# A nanobody against the phosphocarrier protein HPr

The surface this nanobody covers on HPr runs from the target's N-terminal loop along an exposed β-strand and across the neighbouring helix. The protein comes from an unclassified Limnohabitans, and the sequence may be just one domain of it.

Target sequence: MIEHTLPVTLKLTGKAGLDPRVAAEFAMAAAQFDGDITVMCHGRTVNAKSVAQVMALGATHNDLVELHADGEHAQQAVNALIAVIQKG

Starting nanobody: QVQLVESGGGSVQAGGSLRLSCAASGNTSRLNMAGWFRQAPGKEREGVAALNIPTLSTYYADSVKGRFTVSLDNAKNTVYLQMNSLKPEDTALYYCAADPILVSELTVKPEDYKYWGQGTQVTVSA

Every structure and outcome here comes from computation, with no experimental measurement. Nanobody residues are numbered sequentially, without an antibody scheme.

At the start, the binder's CDR1 and nearby framework lie against the target's Met1 to Thr5, CDR2 meets the helix at Asn79, Ile82 and Gln86, and CDR3 follows the strand from Thr9 into the loop at Thr13 and Gly14. Each trial changes the reference, meaning the best design so far, and is compared with it. All changes are in the binder.

## Trial 1: Leu102 to Lys

Changing Leu102 to Lys in CDR3 sends computed binding down. The leucine pairs its backbone with the target's Thr9 and Lys11 and packs against Leu10 and Ile82. The variant has no reliable pose, perhaps because a charge is costly on that hydrophobic patch.

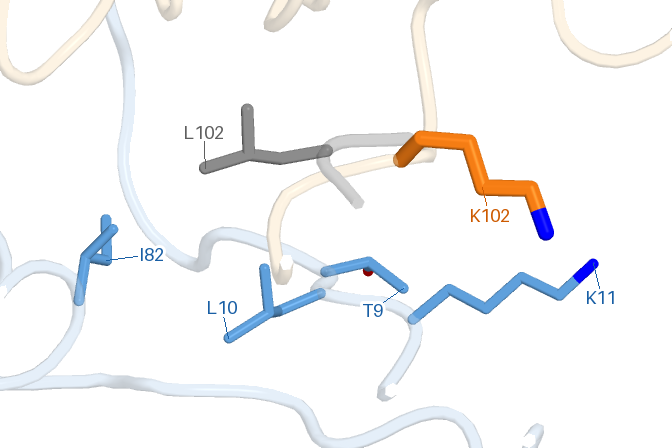
Leu102 to Lys overlaid on the earlier pose near target Thr9, Leu10, Lys11 and Ile82, with the old side chain gray, the new orange and the target blue. Throughout, dashed lines are the polar contacts of just the one model drawn; a bond that most other predictions lack is treated as absent in the text.

## Trial 2: Thr28 to Ile, Val103 to Ala, Ser104 to Tyr

Thr28 to Ile, Val103 to Ala and Ser104 to Tyr together score below the reference. Originally, Thr28 in CDR1 hydrogen-bonds to the target's Met1 backbone, while in CDR3 Val103 touches Thr13 and Ser104 bonds to Lys11, Thr13 and Gly14. The variant cannot be placed confidently, and no single change can be blamed.

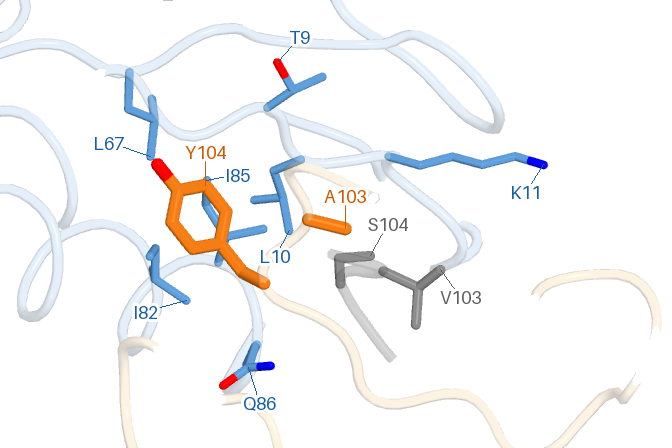
Ser104 to Tyr and Val103 to Ala overlaid on the earlier pose, near target Leu10, Lys11, Ile85 and Gln86.

## Trial 3: Leu102 to Phe

Leu102 to Phe underperforms in silico, leaving the pose uncertain. Hydrophobicity alone is evidently insufficient: a rigid ring may not fit against the target's Leu10 and Ile82 while the backbone stays paired.

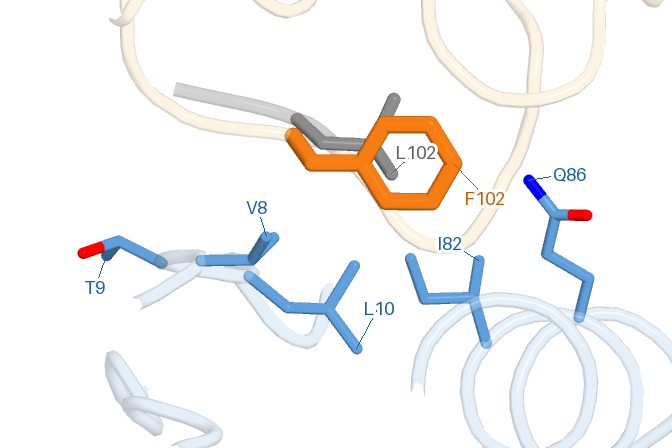
Leu102 to Phe beside target Thr9, Leu10 and Ile82.

## Trial 4: Asn52 to Ser

With Asn52 to Ser in CDR2, computed binding goes up sharply. Both residues hydrogen-bond to the target's Gln86, but now the binder's Thr55 does too. Thr55 gives up packing on Asn79, and the binder's Glu105 on Thr13. The shorter side chain plausibly lets CDR2 settle better around Gln86. This becomes the reference.

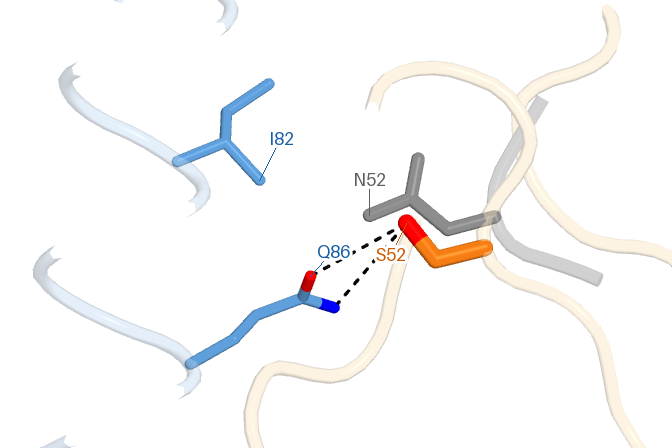
Asn52 to Ser beside target Ile82 and Gln86.

## Trial 5: Ser104 to Tyr

On its own, Ser104 to Tyr scores far below the reference. The serine tucks against the target's Leu10 and Leu12, its hydroxyl bonding to the backbone of Lys11, Thr13 and Gly14. Tyrosine yields no dependable pose, probably because its ring crowds the site and holds the hydroxyl too far out.

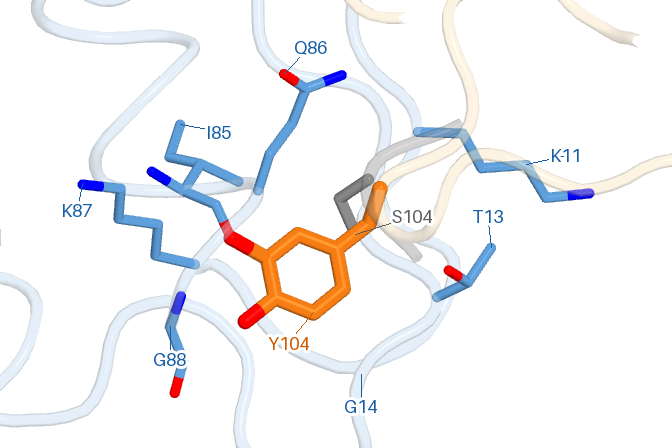
Ser104 to Tyr near target Lys11, Thr13, Gly14 and Ile85.

## Trial 6: Ser29 to His

Ser29 to His in CDR1 leaves computed binding about level. In this reference the serine only grazes the target's Thr5. Histidine bonds to Thr5 through its backbone, which says little for the ring itself, and the serine stays.

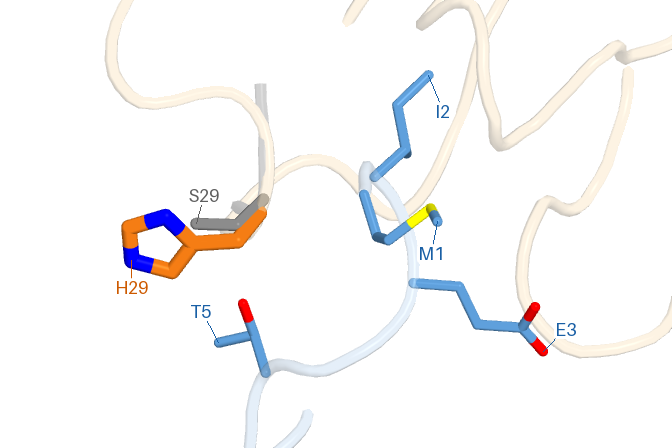
Ser29 to His near target Ile2, Glu3 and Thr5.

## Trial 7: Thr55 to Trp, Leu102 to Trp, Glu105 to Tyr

Combining Thr55 to Trp, Leu102 to Trp and Glu105 to Tyr drives computed binding far down. Thr55 normally rests on the target's Ile82 and Ala83 and bonds to Gln86, Leu102 holds the strand, and Glu105 lies against Thr13 and Gly14. No convincing complex emerges. Aromatic bulk is a likely cause, though its effect at each position is unresolved.

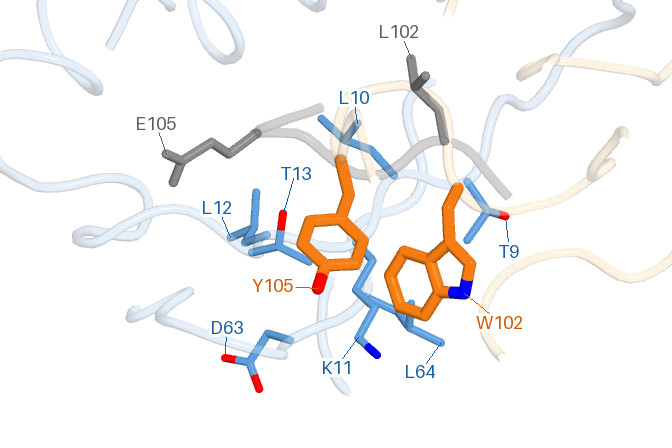
Leu102 to Trp and Glu105 to Tyr overlaid on the earlier pose, along target Thr9 to Thr13.

## Trial 8: Thr28 to Arg, Leu102 to Val, Val103 to His

The variant with Thr28 to Arg, Leu102 to Val and Val103 to His outperforms the reference in silico. Neither residue at 28 has a lasting target contact here. Val102 keeps the leucine's backbone pairing and its packing on the target's Leu10 and Ile82, and β-branched residues generally suit strands. His103 trades packing on Thr13 for a backbone bond to Gln86, while the binder's Ile101 gains contact with Leu10, Lys11 and Leu64.

CDR3 seems better seated, but the credit cannot be divided. All three changes carry forward.

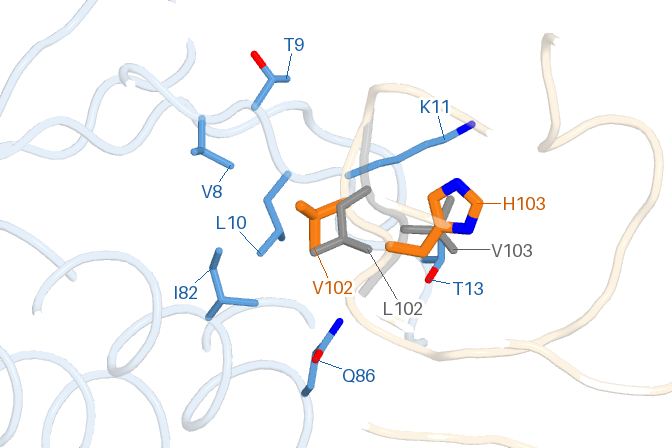
Leu102 to Val and Val103 to His near target Leu10, Thr13, Ile82 and Gln86.

## Trial 9: Ser104 to Tyr

In this background, Ser104 to Tyr makes computed binding fall steeply. The serine's bonds to the target's Lys11, Thr13 and Gly14 give way to an uncertain pose. Altering its neighbours has apparently made no room for a ring.

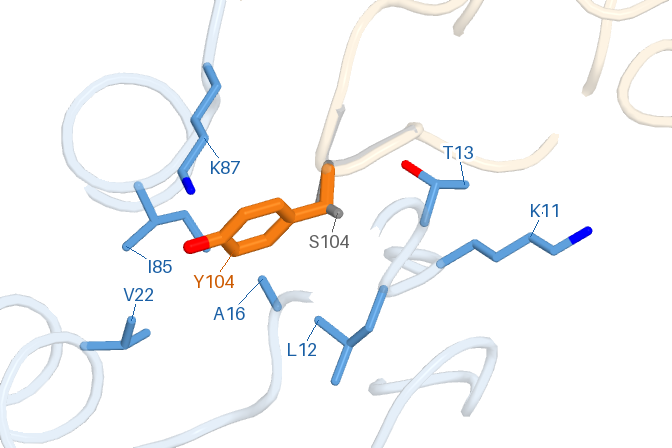
Ser104 to Tyr near target Lys11, Leu12, Thr13 and Ile85.

## Trial 10: Ile53 to Leu

Ile53 to Leu in CDR2 scores on a par with the reference. Isoleucine brushes the target's Ile2, whereas leucine leans on Met1. One peripheral hydrophobic contact seems as good as the other, and Ile53 remains.

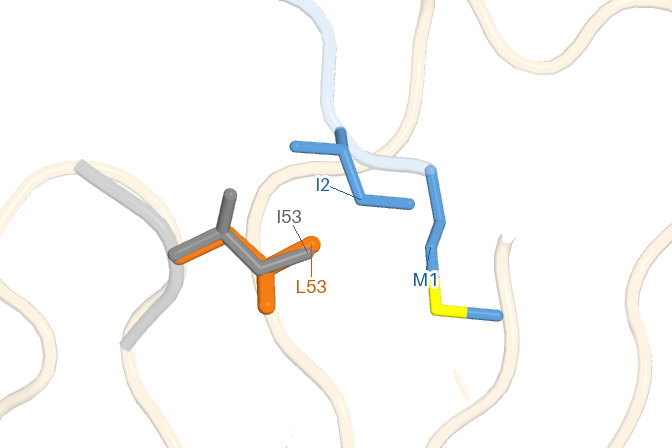
Ile53 to Leu beside target Met1 and Ile2.

## Trial 11: Asn32 to Leu, Pro54 to Leu, Leu106 to Asn

Computed binding goes down with Asn32 to Leu, Pro54 to Leu and Leu106 to Asn, one change in each CDR. Position 32 loses a faint contact with the target's Val8, position 54 moves from Ile82 to Val8 and Asn79, and position 106 swaps packing on Gln86 for a hydrogen bond. The binder's Ser104 gains Leu10, but Val102 leaves Ile82. Uncovering Ile82 may contribute, though no change is isolated.

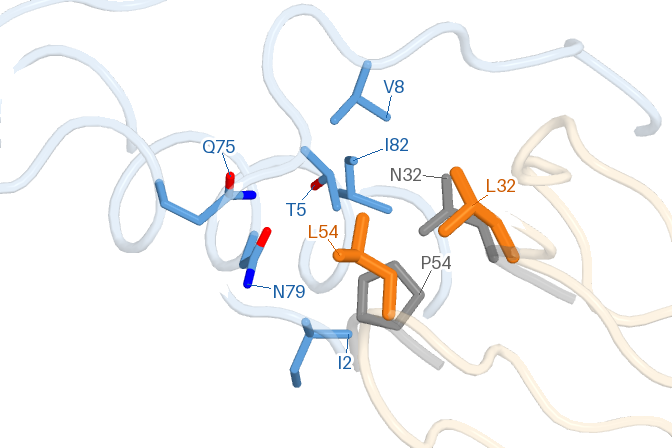
Pro54 to Leu and Asn32 to Leu near target Val8, Asn79 and Ile82.

## Trial 12: Ser52 to Asn, Val102 to Leu

Reverting Ser52 to Asn and Val102 to Leu underperforms badly in silico. Both positions keep their own contacts, so the differences lie nearby. The binder's Thr55 comes off the target's Ala83, Ile101 comes off Leu10, and His103 loses its bond to Gln86 while touching Lys11. Given trial 4, the asparagine could explain much of the drop, leaving valine's own value open.

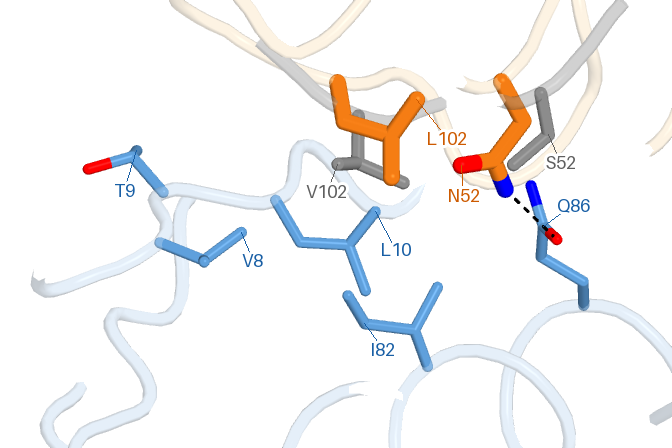
Val102 to Leu and Ser52 to Asn near target Leu10, Ile82 and Gln86.

## Trial 13: Ser57 to Ala, Val102 to Thr

Ser57 to Ala in CDR2 with Val102 to Thr scores well below the reference. Position 57 only skims the target's Gln86 either way. Thr102 retains Leu10 and the backbone bond to Lys11, but loses Thr9 and Ile82. The binder's Pro54 shifts from Ile82 to His4, and Ser104 gains Leu10 but drops its backbone bond to Thr13. Threonine is shaped like valine, so its polarity is a reasonable suspect, although Ala57 may share the blame.

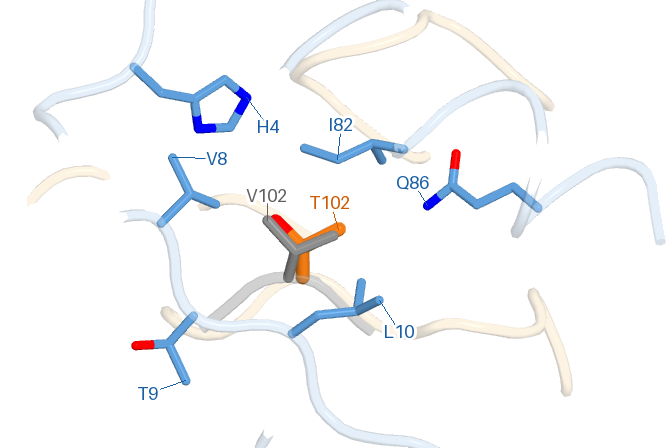
Val102 to Thr near target Thr9, Leu10 and Ile82.

## Trial 14: Glu105 to Gln

Glu105 to Gln barely moves computed binding. Glutamine keeps the backbone bond to the target's Thr13 and the packing on Gly14, though it no longer packs on Thr13. The binder's framework Asn77 picks up Met1 and Ile2, with no net benefit. The charge appears dispensable, and the reference stands.

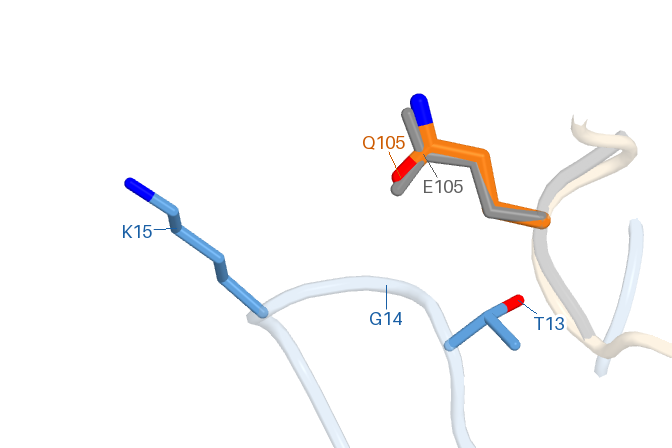
Glu105 to Gln beside target Thr13, Gly14 and Lys15.

## Trial 15: Arg30 to Gln, Ser104 to Pro

Arg30 to Gln plus Ser104 to Pro brings a large fall in computed binding, with no trustworthy pose. Arg30 in CDR1 had packed on the target's Ile2 and Thr5 and bonded to the Glu3 backbone. Proline lacks both the hydroxyl and the backbone NH that serine offers the Lys11 to Gly14 stretch. That could suffice, but the arginine's loss may also count.

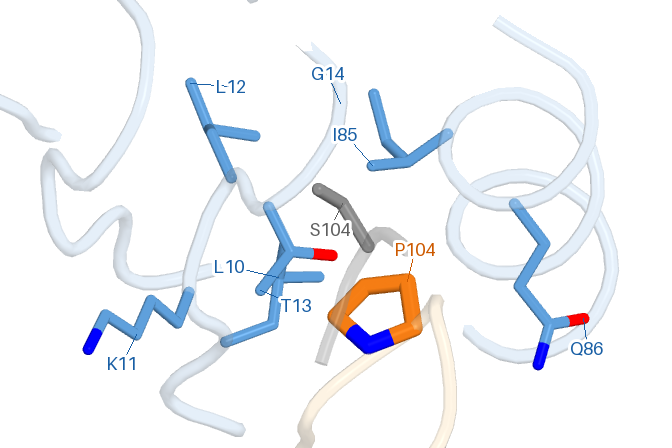
Ser104 to Pro near target Lys11, Leu12, Thr13 and Gly14.

## Trial 16: His103 to Asp, Glu105 to Val

His103 to Asp with Glu105 to Val scores above the reference. Asp103 keeps the backbone bond to the target's Gln86 and adds packing on Thr13, while Val105 preserves the glutamate's contacts with Thr13 and Gly14. The binder's Pro54 gains Asn79 and Ser104 gains Leu10, but Ile101 loses Leu10 and Val102 loses Ile82. These mixed shifts do not clearly explain the gain. Both changes are kept.

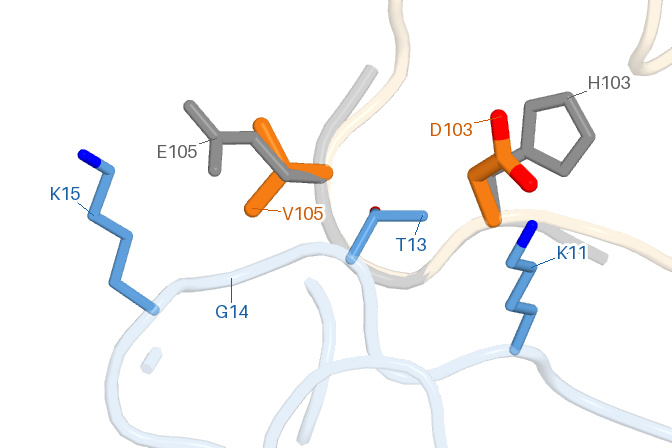
His103 to Asp and Glu105 to Val near target Lys11, Thr13, Gly14 and Lys15.

## The final design

The design from trial 16 is the best overall, scoring far above the start with a confidently predicted interface. It carries Thr28 to Arg, Asn52 to Ser, Leu102 to Val, Val103 to Asp and Glu105 to Val.

Final nanobody: QVQLVESGGGSVQAGGSLRLSCAASGNRSRLNMAGWFRQAPGKEREGVAALSIPTLSTYYADSVKGRFTVSLDNAKNTVYLQMNSLKPEDTALYYCAADPIVDSVLTVKPEDYKYWGQGTQVTVSA

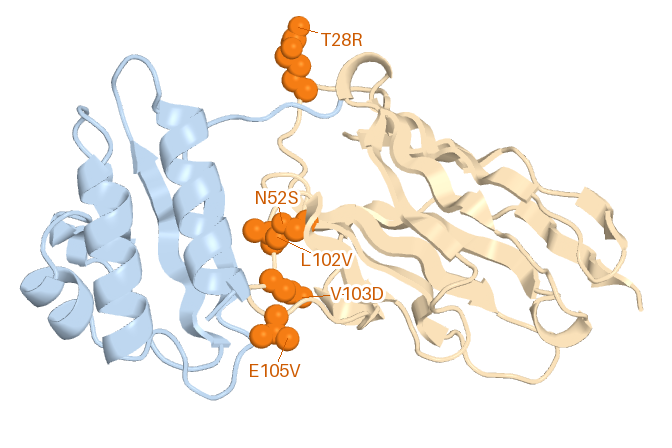
The final complex, with the target pale blue, the binder pale orange and side chains that differ from the start as orange spheres.

## What this target wants

The predictions favor a CDR3 that pairs with the target's strand at Thr9 and Lys11. Binder position 102 suits a modest aliphatic side chain against Leu10, valine in the best design. Position 104 suits serine, whose small hydroxyl reaches the backbone from Lys11 to Gly14. Positions 103 and 105 accept more varied side chains and hydrogen-bond through their backbones. Around the target's Lys11, the binder's Ile101 adds packing and Asp112 a salt bridge, though neither was varied.

On the helix, the predictions favor small hydroxyl residues around the target's Gln86. Ser52 is the best-supported gain, and Thr55 and Ser57 join it in the final model, while Pro54 and Thr55 cover Ile82. Near the target's N-terminus, the swaps at binder positions 29 and 53 make little difference.

The clearest things to avoid for predicted binding are tyrosine at 104, lysine or phenylalanine at 102, and asparagine at 52. Proline at 104 and threonine or tryptophan at 102 are also suspect, but appear only alongside other changes.